Biochemist: Which surface does this 63-residue minibinder cover? Its target is a polymer-forming cytoskeletal family protein from Pseudomonadota.

Target: MFVRTAKLPMDSLIGSATRLVGDIVFEGGLRIDGHVRGNVTGDTSQPSYLVLSEHASIEGEVRCTYLLVNGEISGPVHVSELLEIQPKARIIGEVYYKVLEMHGGARVMGQLSYLDGADAILHLAVSEA

Starting binder: MKRKIRIAKVESDADPNLLFGSADDGTTLYKYVDEKEWKVFNTANMPLLGSYRISFDGSEEVQ

Modelled complex:
């Protein structure tokens, strides 16, 4: 009973044998066990859940509502509700969070910044224009 | 002119004397309760030995 929780509806899976080159836009839950070179973005129309497994990697920007990191992300990370970083996880890049859960052993090589208000992303985009 | 630091609500079963905060630009800061100066947090200079959950409820202090 406890082992079979349906409260984490994973709609999509990138398997461990997959190396994807390109951007991903997803809704709902996405679990990445493989390797992605590209941006991974949850659709803002509803909450998005991303789980990056221990031996998995993303090279690119990550944006979503809830993020659980066990593997490696190289690029900017924006998580609008909860970012959880597990002991073996590595993030190389700037991290923006609303609520941050860090476990001992986790590494973030880049600045950690609290996401205050709705528009940190828009603020960055405006300054580049 | 005084600067405001957002004070994090911290849930942890590790060091209760370790505080977290946020600068005006969002940068995550830390200090121990007995220290006066907030420092920029990074895992290289301040490796965490336990679990910390950090959120903000609008609490501030003046630096």
């Amino acid at each position: 009973m406890f082992v079979r929780t349906a409260k984490l509806p994973m709609d999509s899976l990138i398997g461990s044998a997959t190396r994807l080159v390109g951007d991903i836009v997803f809704e709902g839950g996405l679990r990445i066990d493989g390797h992605v070179r590209g941006n991974v973005t949850g659709d803002t129309s509803q909450p998005s859940y991303l789980v990056l497994s221990e031996h998995a990697s993303i090279e690119g920007e990550v944006r979503c509502t809830y993020l659980l990191v066990n593997g490696e992300i190289s690029g900017p990370v924006h998580v609008s509700e909860l970012l959880e970083i597990q002991p073996k996880a590595r993030i190389i890049g700037e991290v923006y969070y609303k609520v941050l859960e860090m476990h001992g052993g986790a590494r973030v090589m880049g600045q950690l910044s609290y996401l205050d208000g709705a528009d940190a992303i828009l603020h960055l985009a405006v300054s580049e224009a | 002119m005084k600067r405001k630091i957002r004070i994090a609500k911290v849930e942890s079963d590790a060091d209760p004397n370790l505080l977290f905060g946020s600068a005006d630009d969002g940068t995550t800061l830390y200090k121990y309760v007995d220290e006066k100066e907030w420092k920029v947090f990074n895992t290289a200079n301040m490796p965490l030995l336990g679990s910390y959950r950090i959120s903000f409820d609008g609490s501030e202090e003046v630096q």

Structural biologist: It covers strands and a connecting loop toward the target's C-terminus, pairing backbones with target L100, M102, L112 and Y114. All structures, gains, losses and neutral effects here are computed estimates, not measurements.

Biochemist: With the start as incumbent, what do binder mutations M46A, L48I, Y52I and I54L do?

Structural biologist: M46 has no stable partner, and loop residue L48 touches target M102. Y52 and I54 pair with the backbones of target M102 and L100. This mutant greatly underperforms in silico. Pairing survives and I52 adds packing, but I48 leaves target M102, and binder R53 stops packing against target E101. Those losses may outweigh the gain.

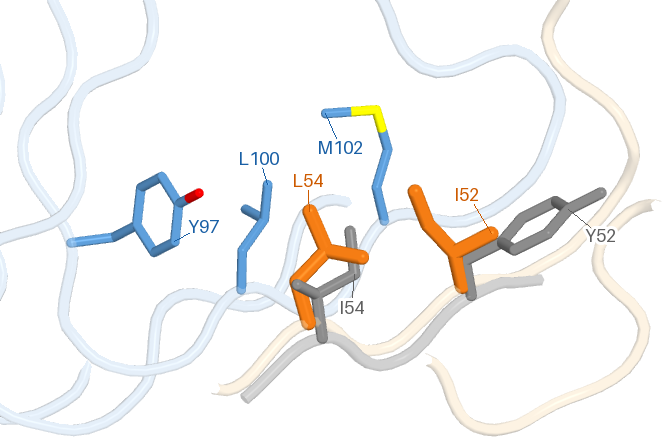
I54L and Y52I near target Y97, L100 and M102, with old side chains gray, new ones orange and target residues blue. Only one of the repeated predictions is pictured each time, with dashes for its possible hydrogen bonds; the description keeps to bonds found in a majority of the models.

Biochemist: What about R6M, T28S, G50L and F56D?

Structural biologist: R6 salt-bridges target D116, T28 hydrogen-bonds target Y97 and L112, G50 bonds to target G104, and F56 lies against target Y97 and Y114. The set is predicted to diminish binding sharply. No reliable pose emerges; placing a charge against the aromatic patch is one plausible cost.

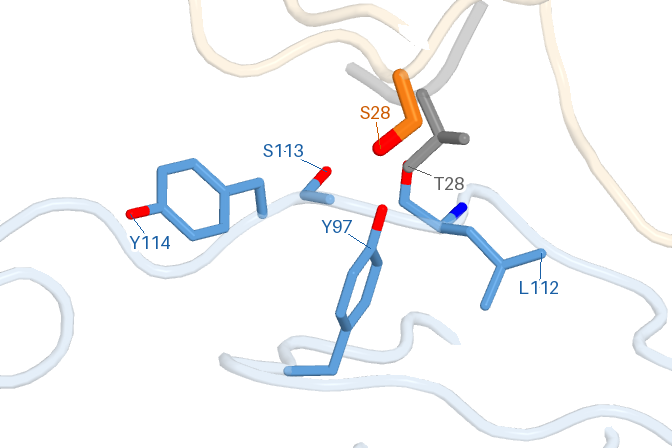
T28S, overlaid on the incumbent's pose, near target Y97 and L112.

Biochemist: And F41P, L48F, Y52R and I54L?

Structural biologist: Loop residues F41 and L48 share target M102, with F41 also reaching target L112, while Y52 and I54 belong to a pairing strand. By the model, this mutant is far less likely to bind. Its placement is uncertain, perhaps because proline cannot replace the ring's hydrophobic coverage.

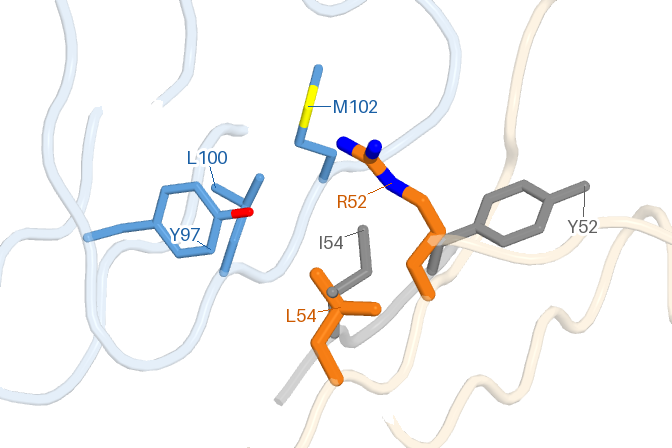
I54L and Y52R, overlaid on the incumbent's pose, near target L100 and M102.

Biochemist: Suppose we take F41S, T43K, L48N and Y52N.

Structural biologist: All four original residues contact target M102, and T43 also hydrogen-bonds the backbone of target V108. These mutations are expected to reduce affinity greatly. The model cannot settle on a complex; polar replacements probably leave the methionine without its greasy surroundings.

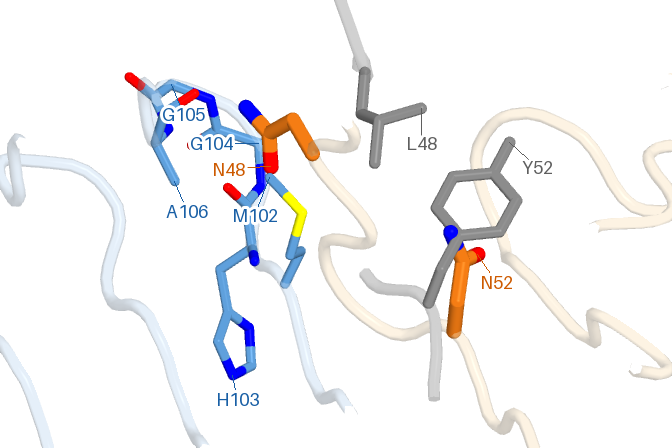
Y52N and L48N, overlaid on the incumbent's pose, near target M102 and G104.

Biochemist: How do R6K, S22V, V40P and L49K fare?

Structural biologist: Strand residues R6 and S22 touch target Y114. In the loops, V40 has no regular partner and L49 grazes target G104. The mutant underperforms in silico. K6 and V22 still meet the tyrosine, but the salt bridge to target D116 disappears, which may contribute.

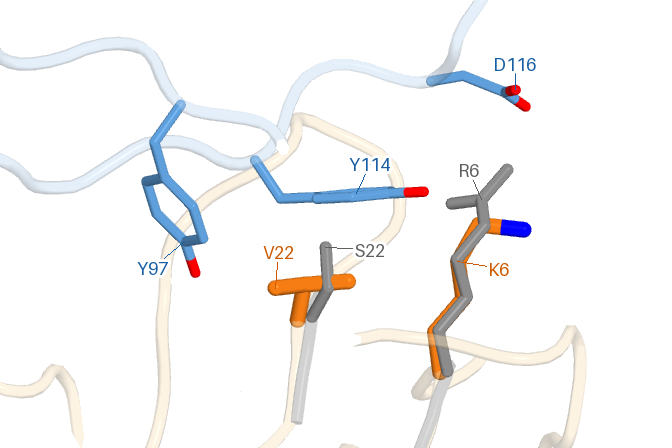
R6K and S22V near target Y114 and D116.

Biochemist: What of I7L, K9I, S22I and T28L?

Structural biologist: I7 and K9 make no lasting target contact, S22 meets target Y114, and T28 links target Y97 and L112. Binding is predicted to be severely impaired. L28 keeps backbone pairing and packing but lacks threonine's side-chain hydrogen bonds. I22 touches target Y114 while binder R6 loses it, possibly through crowding, though no mutation is isolated.

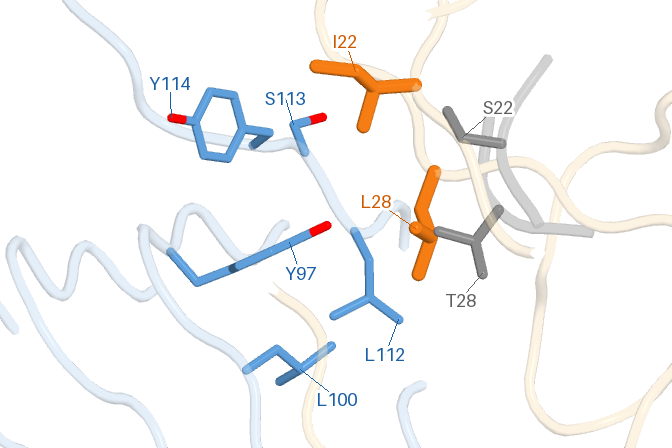
T28L and S22I near target Y97, L112 and Y114.

Biochemist: And G26L, T28Y, Y52S and S55Y?

Structural biologist: G26, T28 and Y52 pair with target Y114, L112 and M102, respectively, and S55 touches target V99. The model makes binding much less likely. It finds no dependable arrangement, so I can only suspect that bulk at binder positions 26 and 28 obstructs strand pairing.

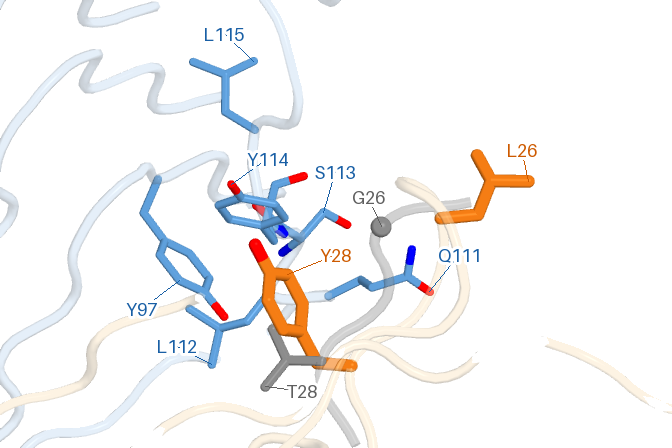
T28Y and G26L, overlaid on the incumbent's pose, near target L112 and Y114.

Biochemist: What happens with T43S, I54V, S55N and F56L?

Structural biologist: T43 rests against target M102 and R107, I54 against target L100, S55 against target V99, and F56 against both target tyrosines. A large reduction in affinity is expected. Despite new hydrogen bonds to target R107 and K98, S43 and V54 lose their packing, as does binder S22. Trimming even methyl groups may loosen this interface.

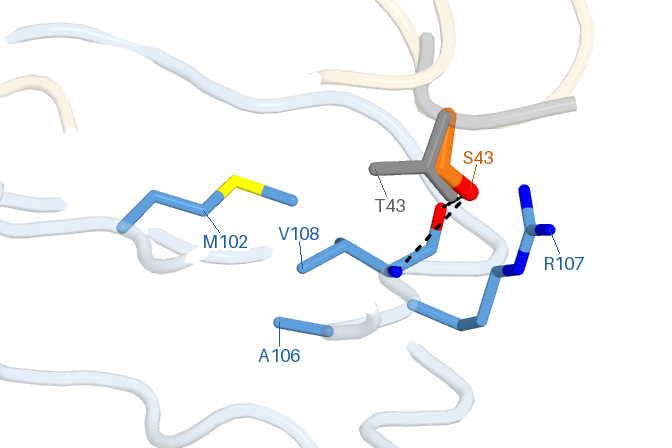
T43S near target M102, R107 and V108.

Biochemist: How about D24P, S51M, R53V and S55F?

Structural biologist: Loop residue D24 lacks a steady contact. Along the strand, S51 hydrogen-bonds target H103, R53 salt-bridges target E101, and S55 touches target V99. This combination is predicted to boost binding and becomes the incumbent. M51 spans target E101 and H103, while V53 and F55 keep their positions' packing partners. Nonpolar coverage may repay the lost polar bonds, and proline may stiffen the loop.

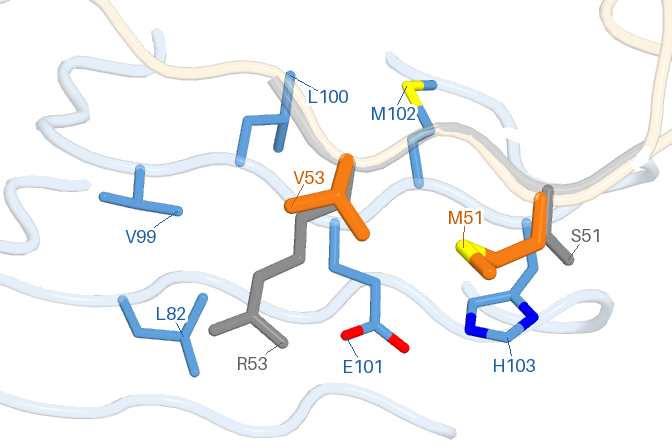
R53V and S51M near target E101 and H103.

Biochemist: From there, what do T27G, M51N, I54Y and F56A do?

Structural biologist: T27 hydrogen-bonds target Q111, M51 covers target E101 and H103, and I54 and F56 cover target L100, Y97 and Y114. The mutant underperforms heavily in silico. No convincing complex forms; tyrosine may crowd the target leucine while the smaller replacements strip away contact.

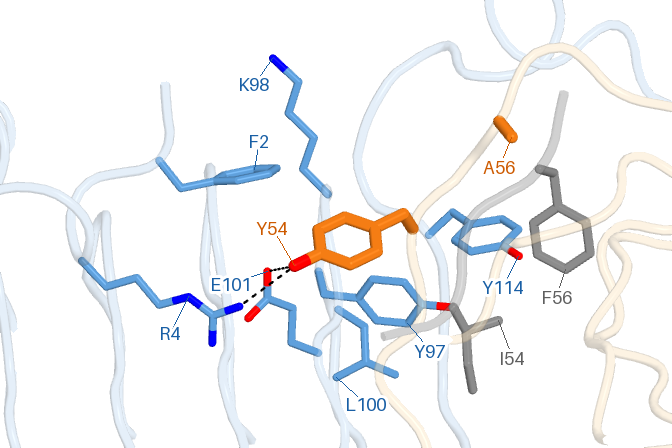
I54Y and F56A near target Y97, L100 and Y114.

Biochemist: And I7L, T28L, M51S and F55H?

Structural biologist: I7 has no stable partner, T28 bonds to target Y97 and L112, M51 spans target E101 and H103, and F55 meets target V99. These changes are predicted to impair binding. S51 regains its hydrogen bond but leaves target E101, L28 drops the hydroxyl's bonds, and binder S22 and F56 each lose a tyrosine contact. Thinner packing could be responsible.

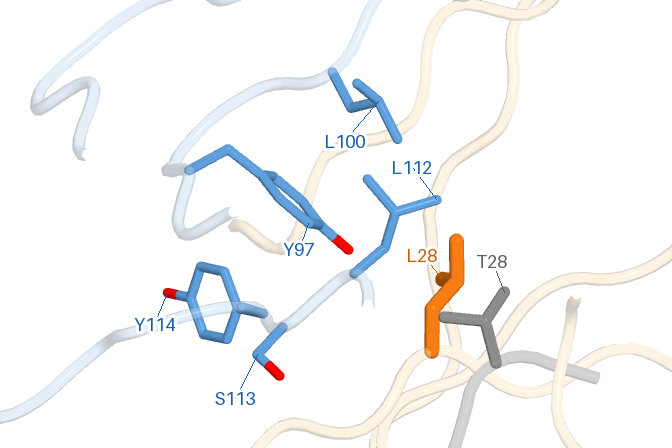
T28L near target Y97, L100 and L112.

Biochemist: What follows from R6K, F41H, L48I and G50L?

Structural biologist: R6 engages target Y114 and D116, F41 and L48 touch target M102, and G50 bonds to target G104. Binding becomes far less likely, by the model. There is no trustworthy pose, but the loop may need glycine's flexibility and a more hydrophobic ring than histidine.

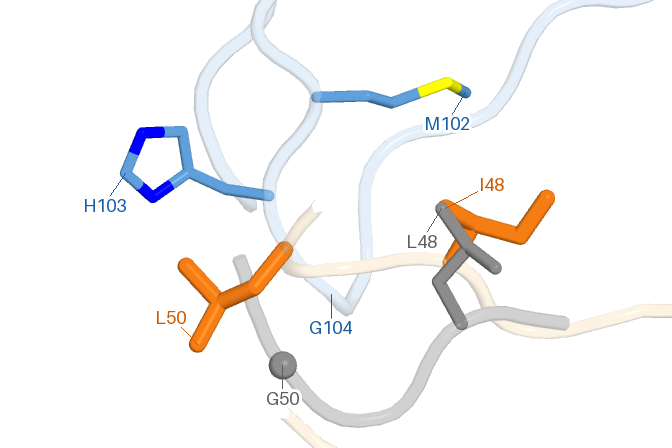
L48I and G50L, overlaid on the incumbent's pose, near target M102 and G104.

Biochemist: Consider T28L, L49K, V53R and F55V.

Structural biologist: T28 bonds to target Y97 and L112, L49 brushes target G104, and V53 and F55 touch target E101 and V99, respectively. The set is expected to enhance affinity, so this mutant is the new incumbent. L28 holds target L112, although target Y97 loses its contacts with binder positions 28 and 56. R53 reaches both target V99 and E101, which may compensate despite the like charge of target R4 nearby.

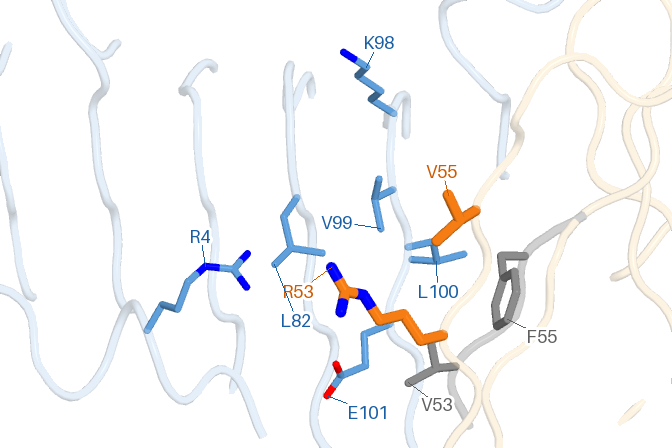
V53R and F55V near target R4, V99 and E101.

Biochemist: On that background, what about R6K, P24D, M51S and V55P?

Structural biologist: R6 touches target Y114, P24 has no steady partner, M51 covers target E101 and H103, and V55 meets target V99. Predicted binding diminishes steeply. Contacts change little beyond S51 trading target E101 for a hydrogen bond to the histidine. They hardly explain so large a drop, though P55 might strain the strand.

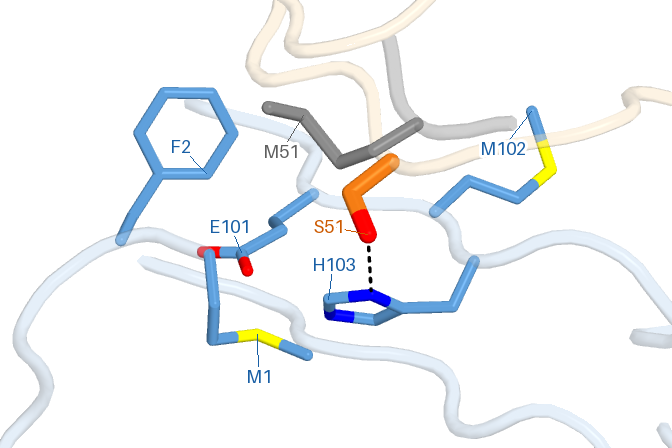
M51S near target E101 and H103.

Biochemist: And R6K, I7N, M51S and Y52F?

Structural biologist: R6 and M51 have those same partners, I7 has none, and Y52 pairs with target M102. In silico, this mutant underperforms by a wide margin. K6 swaps target Y114 for a salt bridge to target D116, S51 again leaves target E101, and F52 keeps the pairing. Lost packing may matter, or N7 may destabilize the binder's own fold.

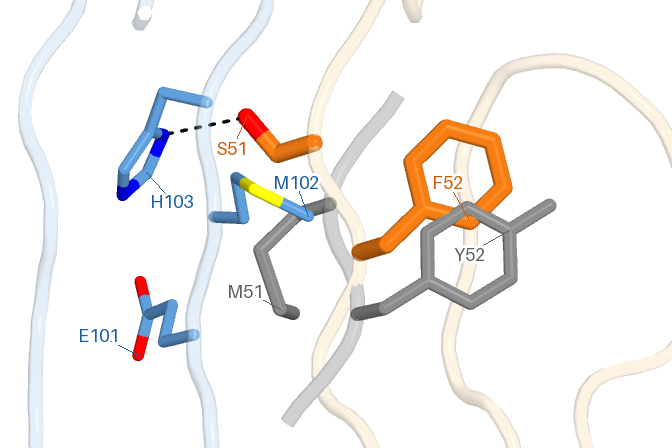
M51S and Y52F near target E101, M102 and H103.

Biochemist: What do R6Q, L28A, I54V and E60R give?

Structural biologist: R6, L28 and I54 lie against target Y114, L112 and L100, while E60 makes no consistent contact. The mutations are expected to reduce affinity markedly. The binder cannot be placed reliably, plausibly because shorter side chains underfill the interface on both pairing strands.

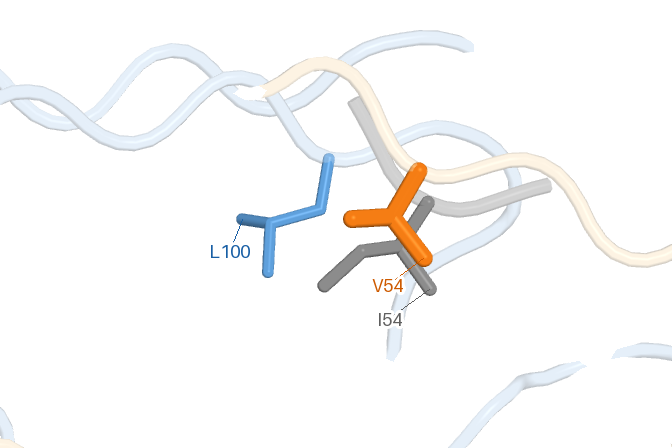
I54V beside target L100.

Biochemist: Which design comes out best overall?

Structural biologist: The one carrying D24P, T28L, L49K, S51M and S55V, with R53 restored. It outperforms the start in silico, with a confidently predicted interface.

Final binder: MKRKIRIAKVESDADPNLLFGSAPDGTLLYKYVDEKEWKVFNTANMPLKGMYRIVFDGSEEVQ

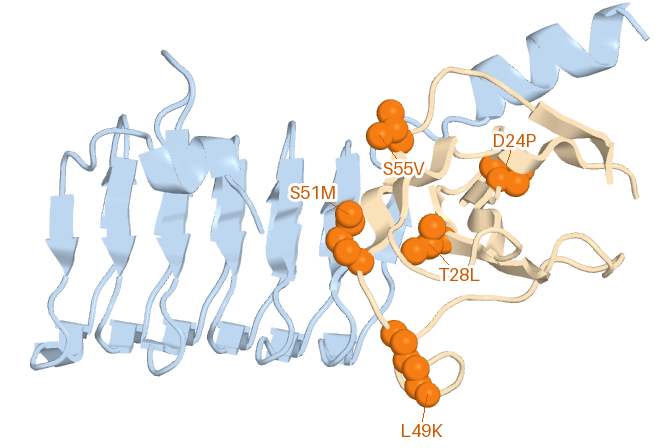
The whole final complex, with the target pale blue, the binder pale orange and side chains that differ from the start as orange spheres.

Biochemist: So what does this target want from a binder?

Structural biologist: The predictions favor backbone pairing from binder positions 26 and 28 to target Y114 and L112, and from 50, 52 and 54 to target G104, M102 and L100. They also favor hydrophobic cover: binder F41 and L48 on target M102, I54 on target L100, and F56, alongside R6 and S22, on target Y114. The best design keeps hydrogen-bonding threonines at 27 and 43 and lays long side chains at 51 and 53 across target V99, E101 and H103. Binder position 28 accepts threonine or leucine, depending on context, and 55 accepts phenylalanine or valine.

The predictions disfavor sets that enlarge binder G26 or G50, shorten I54 or M51, replace R6, or put polar groups in place of the hydrophobic cover. Because every mutation comes in a group, each single-position preference remains an inference.